Mutating a minibinder against an ASCH domain-containing protein

The target was an ASCH domain-containing protein from Thermococci.

Target sequence: MEHVIALHQVYAELIFRGLKTVELRKSRAFGEGDIVFLYVARGNPYELRDTLRRLGLHEEQTLTQRGTIAGGFEVGEVIKADLETLWEMTKEASGLTLVHGENGRKWLGNYIREYGYAFTIERPFLFKEPMSREEMKERYGIHVEGIIHLSRKTRKPWVRALIEDLLARDVVYL

Starting binder sequence: MSVEVRSRLPADDPEAVVRIFRSEGFPGVSYDGDRVVYRDRSDSAAADAEAVARFRELGERLQRLLAQ

Modelled complex:
Amino acid sequence: MEHVIALHQVYAELIFRGLKTVELRKSRAFGEGDIVFLYVARGNPYELRDTLRRLGLHEEQTLTQRGTIAGGFEVGEVIKADLETLWEMTKEASGLTLVHGENGRKWLGNYIREYGYAFTIERPFLFKEPMSREEMKERYGIHVEGIIHLSRKTRKPWVRALIEDLLARDVVYL
Amino acid sequence: MSVEVRSRLPADDPEAVVRIFRSEGFPGVSYDGDRVVYRDRSDSAAADAEAVARFRELGERLQRLLAQ
Repeated sequence: MEHVIALHQVYAELIFRGLKTVELRKSRAFGEGDIVFLYVARGNPYELRDTLRRLGLHEEQTLTQRGTIAGGFEVGEVIKADLETLWEMTKEASGLTLVHGENGRKWLGNYIREYGYAFTIERPFLFKEPMSREEMKERYGIHVEGIIHLSRKTRKPWVRALIEDLLARDVVYL
Repeated sequence: MSVEVRSRLPADDPEAVVRIFRSEGFPGVSYDGDRVVYRDRSDSAAADAEAVARFRELGERLQRLLAQ
């Protein structure tokens, strides 16, 4: 199964740098072995800059370009657990501590109430030629206006065509 | 506190895999398709997190062994 999701650039950067190895969701959005393609959303530019600076990087040294499907990953394990267990397991691996410091637990508690899902990130990759937001619109009629989650289970043939295009693109594994 | 883990671990003999996990202290294990499914409850988040870590480590060791 293949998916396209939006993720703020700071977290996408952490994935492609091997620093974020778990994705957190409120529902069982993905299964083991699924491929998740990442549309890089702008997000809070100060979070990106400050996080990159803590890693010894400048904001111009990004691996990704905003407004593109820049790459993706394979889902390893799917873990359902309560909030405290998810926090104990994922506070470093999710990137929440890197981005939010001591406030990461509060952020997670505002996002996940009682139970949530952790998805381990395996085989992250970058496209040699990312798909732009303009290409999504012009070729597939897909308008990115905030949060997206596209899935190959869709009845929409243009979404399946976009996913087939992504599956055919050359990648660099990280 | 409760936890459920689903991990891909293809095997020719799923029952042997389940027996190994059970002998290593994971009685709530089953096998579904090519996945090992672990479900458990405890009184603390730390105990649940530790059990998941031990479950993952065992799964990784078995995966390496089965790949030989």

Nothing here was measured experimentally; both the structures and the effects on binding were computational predictions.

Honestly, the R35E mutant looked like a large step backward in predicted binding. Arg35, on the binder's third strand, had rested against target Glu32 and formed a salt bridge with it. With glutamate there, the binder could not be placed reliably on the target. The likely reason was that an attractive pair of charges had become a repulsive one. The starting design remained the parent sequence.

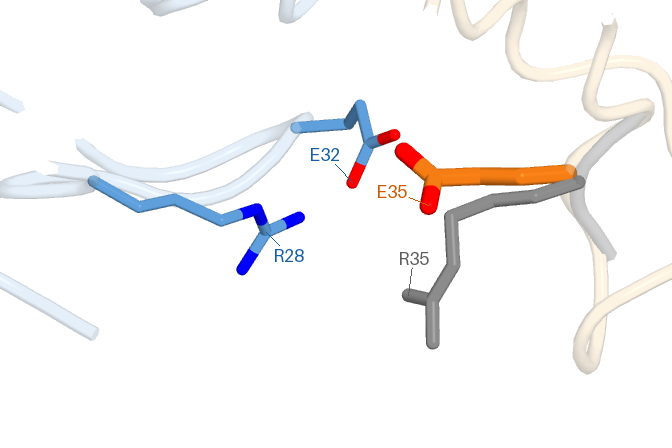
R35E overlaid on the parent's pose near target Arg28 and Glu32, with the old side chain gray, the new one orange and target residues blue. Only one of the repeated predictions is pictured each time, with dashes for its possible hydrogen bonds; the text goes by what most predictions agree on, which may be fewer bonds.

The prediction for R8E read: probably a much worse binder. Arg8, on the binder's first strand, had only grazed target Glu32, yet the mutant had no dependable docked arrangement. So light a contact hardly explained the loss, although a new negative charge in the vicinity of Glu32 may have contributed.

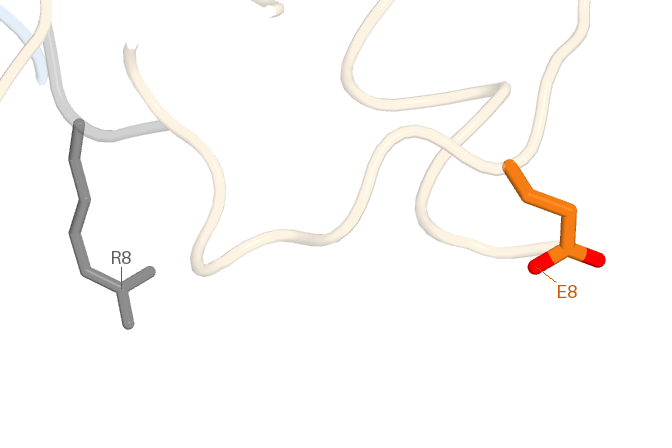
R8E overlaid on the parent's pose, with no target residue near enough to draw.

Following V5F, the target was expected to be bound far less well than by the parent sequence. Val5, on the binder's first strand, had made a hydrophobic contact with target Ile79, and no convincing complex emerged with phenylalanine. Valine is compact and well suited to a strand, and the aromatic ring was perhaps too bulky for this spot.

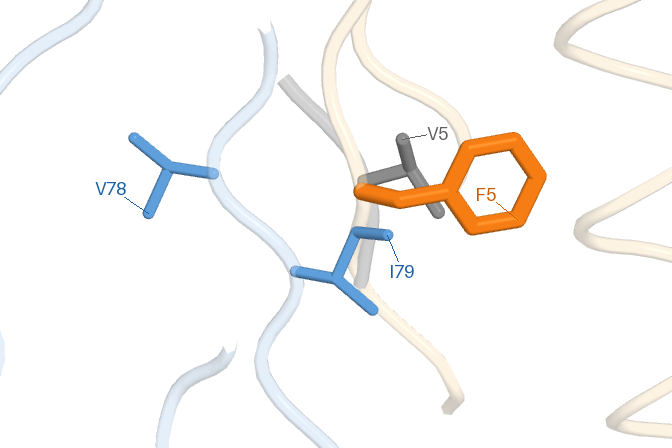
V5F overlaid on the parent's pose, with target Val78 and Ile79.

Taken on its own, A45P appeared to disfavor modelled binding strongly. Ala45, in the binder's second helix, had nestled against target Glu84 and Thr85, also helical residues. The mutant's position on the target was uncertain. Proline lacks an amide hydrogen and constrains the backbone, so it may have distorted the helix or crowded this close approach.

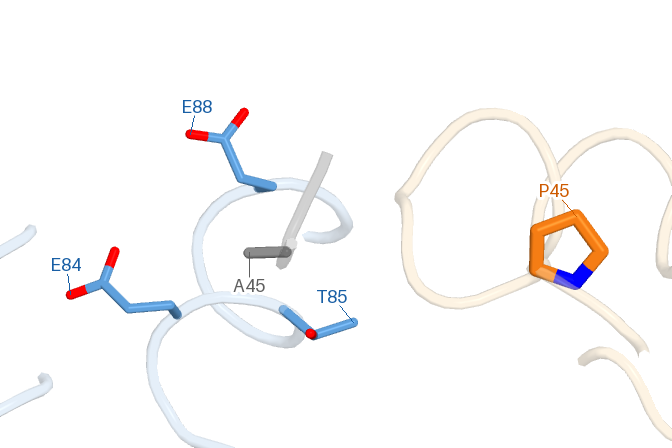
A45P overlaid on the parent's pose, with target Glu84, Thr85 and Glu88.

When M1K+V5R was made in this binder, predicted binding went down sharply. On the first strand, Met1 had brushed target Asp82 and Thr85, while Val5 had leaned on target Ile79. The double mutant gave no trustworthy complex. A long, charged arginine was plausibly a poor partner for isoleucine, but the effects of the two mutations could not be separated.

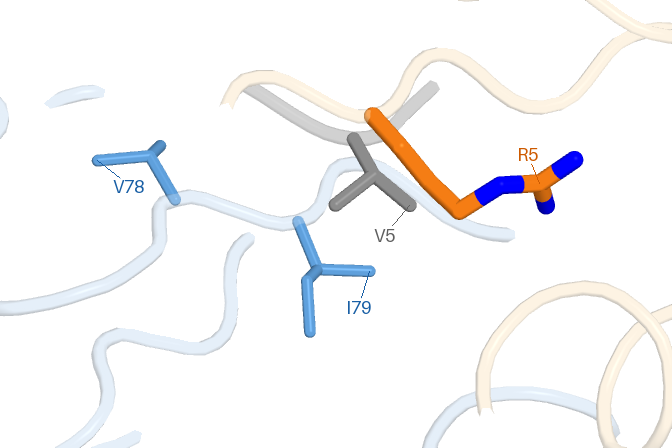
The V5R mutation of M1K+V5R, with target Val78 and Ile79.

Frankly, the A45W mutant looked like a major setback in the predictions. The largest side chain replaced the small methyl group that had fitted against target Glu84 and Thr85, and the binder no longer docked convincingly. Together with A45P, this suggested that binder position 45 needed a residue both small and comfortable in a helix.

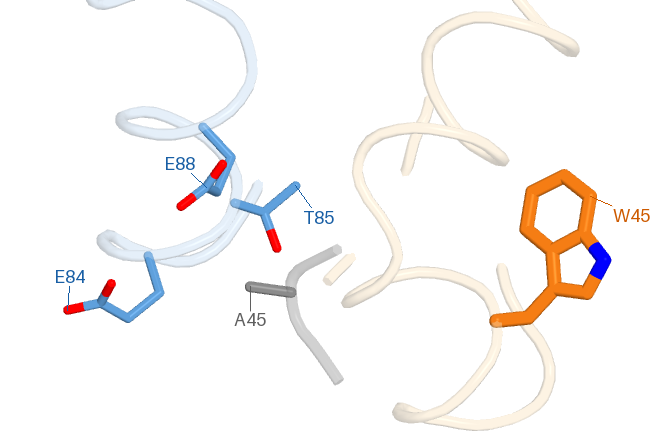
A45W overlaid on the parent's pose, with target Glu84, Thr85 and Glu88.

For V5E, the computed verdict was a probably far weaker binder. Valine's contact with target Ile79 gave way to an unresolved placement. Glutamate would have brought a charge to a hydrophobic contact, not far from target Glu77. Since aromatic, basic and acidic replacements had all appeared in poor mutants, binder position 5 seemed to prefer a compact nonpolar side chain.

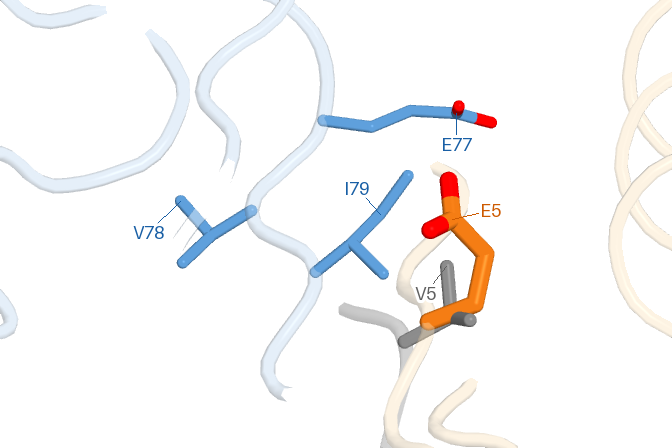
V5E overlaid on the parent's pose, with target Glu77, Val78 and Ile79.

Following E4H, the target was predicted to be held much more weakly than by the parent sequence. Glu4, on the binder's first strand, had shared a backbone hydrogen bond with target Lys80, and the mutant had no reliable binding mode. Histidine can make the same bond, so that contact did not explain the result. Losing a negative charge near the lysine was one possible cause.

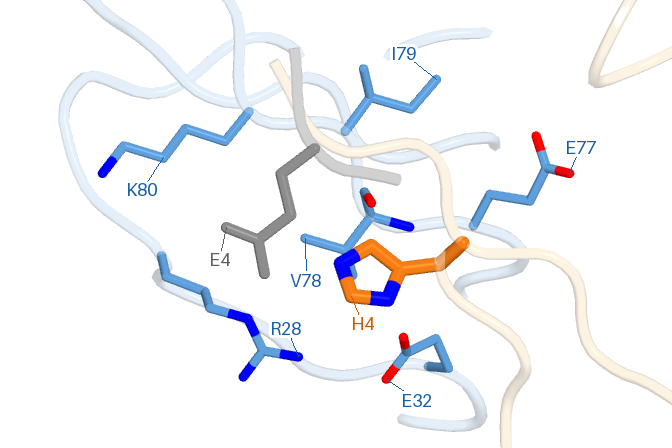
E4H overlaid on the parent's pose, with target Arg28, Glu32, Glu77, Val78, Ile79 and Lys80.

By itself, R56E appeared to weigh heavily against computed binding. Arg56 had reached from the binder's second helix to lie against target Glu77 in a salt bridge. After the charge reversal, no credible complex was found. As with R35E, two carboxylates would have faced each other and presumably repelled.

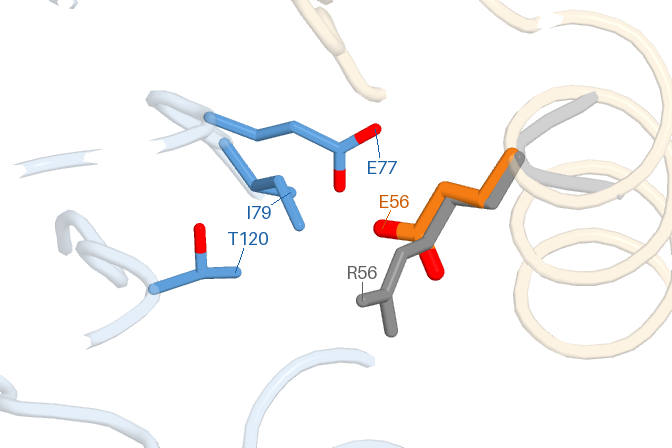
R56E overlaid on the parent's pose, with target Glu77, Ile79 and Thr120.

Making R35I in this binder sent predicted binding far down. The salt bridge from Arg35 to target Glu32 was no longer possible, and the docking became uncertain. Isoleucine is uncharged, so repulsion could not account for both mutants at this position. Their shared problem was more likely the loss of arginine's positive charge and reach. The parent sequence was still the starting design.

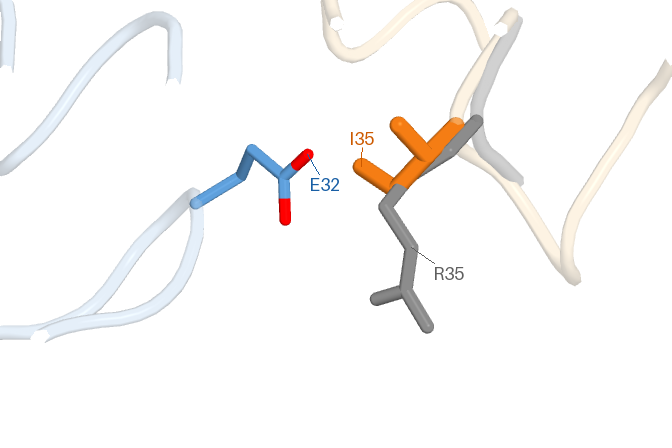
R35I overlaid on the parent's pose, with target Glu32.

Honestly, the G59T mutant looked like a large improvement in predicted binding. Neither glycine nor threonine at this site in the binder's second helix touched the target consistently, so the contacts offered no explanation. Glycine is very flexible, and replacing it may have steadied the helix that carried Ala45 and Arg56. G59T was carried into the parent sequence.

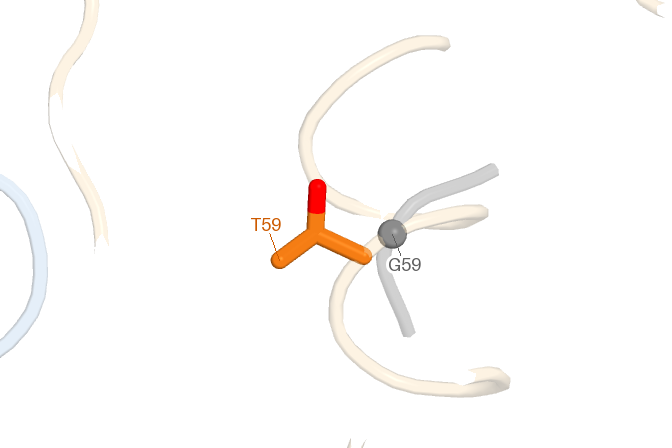
G59T, with no target residue near enough to draw.

The prediction for S2Y read: probably a neutral change. Ser2, on the binder's first strand, had only skimmed target Lys80, Ala81 and Asp82. Tyr2 lay against target Lys80 and Tyr115, and its backbone hydrogen-bonded to Asp82. Meanwhile, binder Asp48 came close to that same aspartate, a repulsion that may have offset the added contacts. The mutation was not kept.

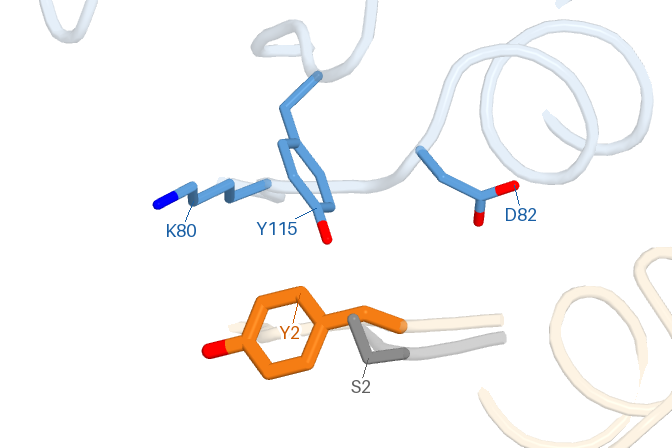
S2Y, with target Lys80, Asp82 and Tyr115.

After M1I+R6P, the target was expected to be bound far more poorly than by the parent sequence. Binder Met1 had lightly touched target Asp82, Glu84 and Thr85. Arg6, further along the first strand, had rested on target Glu32 in a salt bridge and shared a backbone hydrogen bond with Val78, despite lying near the target's positive Arg28. The mutant could not be docked with confidence. Proline can neither form a salt bridge nor donate a backbone hydrogen bond, making it the likelier culprit, although neither mutation was tested alone.

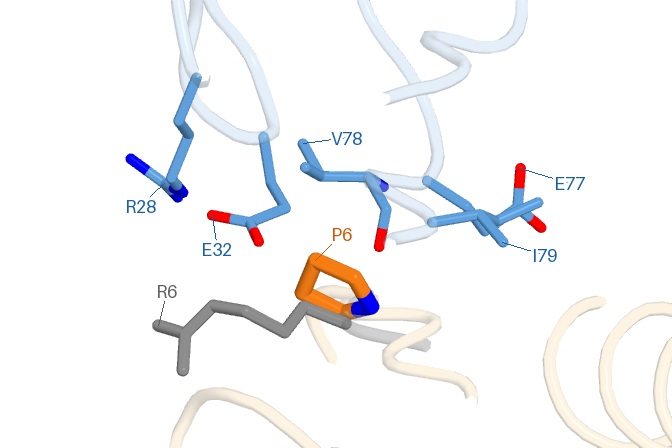
The R6P mutation overlaid on the parent's pose, with target Arg28, Glu32, Glu77, Val78 and Ile79.

Taken on its own, R6T appeared to disfavor predicted binding. Binder Thr6 kept the backbone bond to target Val78 and still touched Glu32, but lost the salt bridge along with the like-charge approach to Arg28. Elsewhere, binder Ser2 gained a backbone hydrogen bond to target Asp82, and binder Asp48 drew near that acid. The salt bridge was apparently worth more than relief from Arg28, while the preserved strand pairing may have made this loss milder than that of the proline-containing mutant. Arg6 was retained.

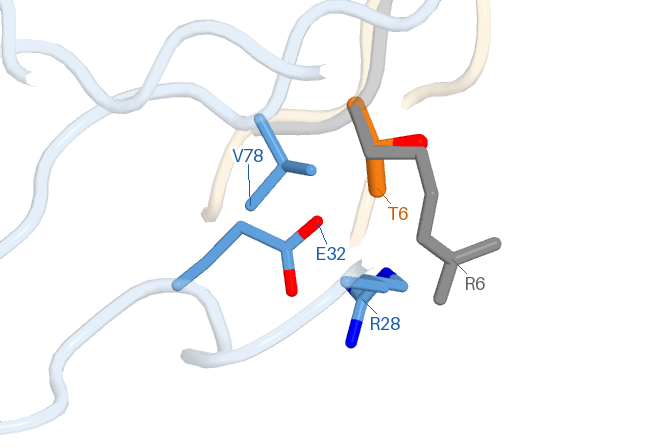
R6T, with target Arg28, Glu32 and Val78.

When P27D+E60R was made in this binder, predicted binding went up. Position 27, in a binder loop, had no lasting contact with the target before or after. Glu60, in the second helix, had sat near the like charge of target Glu77, whereas Arg60 touched that residue lightly. Binder Val3 also settled against target Ala81. Removing a repulsion was a reasonable explanation, but neither mutation could be credited alone. Both joined the parent sequence.

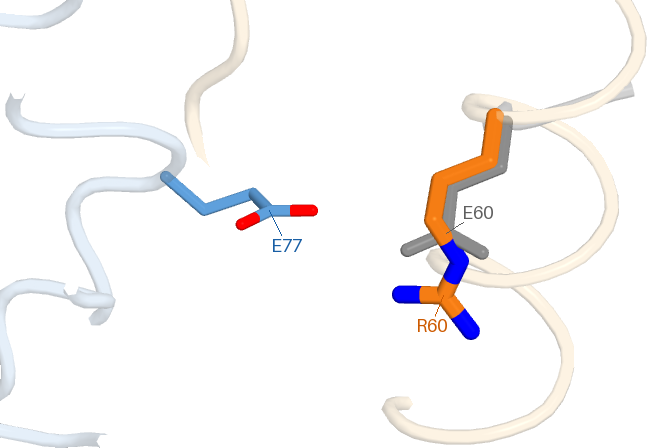
The E60R mutation of P27D+E60R, with target Glu77.

Frankly, the D48L mutant looked like an improvement in modelled binding. Asp48, in the binder's second helix, had contacted target Thr85 while holding its negative charge near target Asp82. Leucine kept the Thr85 contact without the charge, and binder Ser2 gained a hydrogen bond between its backbone and that of Asp82. Less repulsion, perhaps helped by leucine's preference for helices, probably accounted for the gain. D48L was kept.

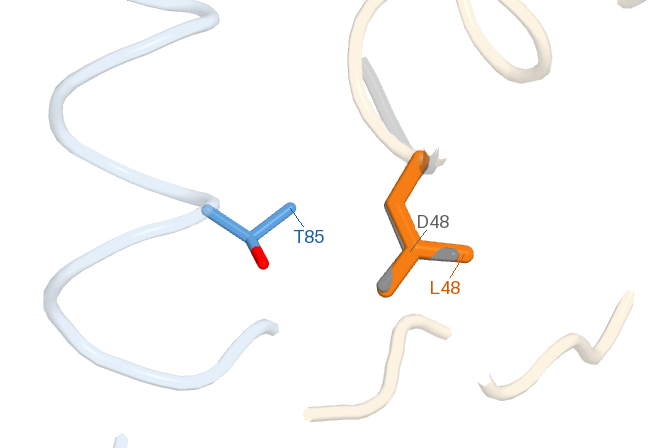
D48L, with target Thr85.

The best design overall was P27D+D48L+G59T+E60R, which had a confidently modelled interface and was predicted to bind far better than the starting design.

Final binder sequence: MSVEVRSRLPADDPEAVVRIFRSEGFDGVSYDGDRVVYRDRSDSAAALAEAVARFRELTRRLQRLLAQ

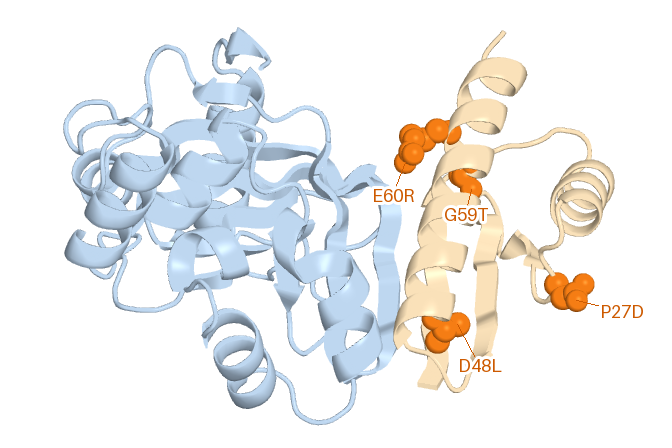
The whole final complex, with the target pale blue, the binder pale orange and the side chains that differ from the start as orange spheres.

Against this target, the predictions favored a binder whose first strand paired with a target strand, through backbone hydrogen bonds from Ser2, Glu4 and Arg6 to target Asp82, Lys80 and Val78, respectively. Along that strand, they preferred glutamate to histidine at position 4 and a compact nonpolar residue at position 5, against target Ile79. They also favored positive side chains facing the target's acids, with binder Arg6 and Arg35 bridging to Glu32, Arg8 lying beside it, and Arg56 bridging to Glu77.

On the binder's second helix, the favored face was nonpolar: a small Ala45 against target Glu84 and Thr85, Leu48 against Thr85, and the untested Ala49 and Val52 against target Met89. Threonine was preferred to glycine at position 59, even without a steady target contact. The predictions argued against acidic side chains near target Glu32, Glu77 or Asp82, bulky residues at binder positions 5 and 45, and proline in the contacting strand or helix.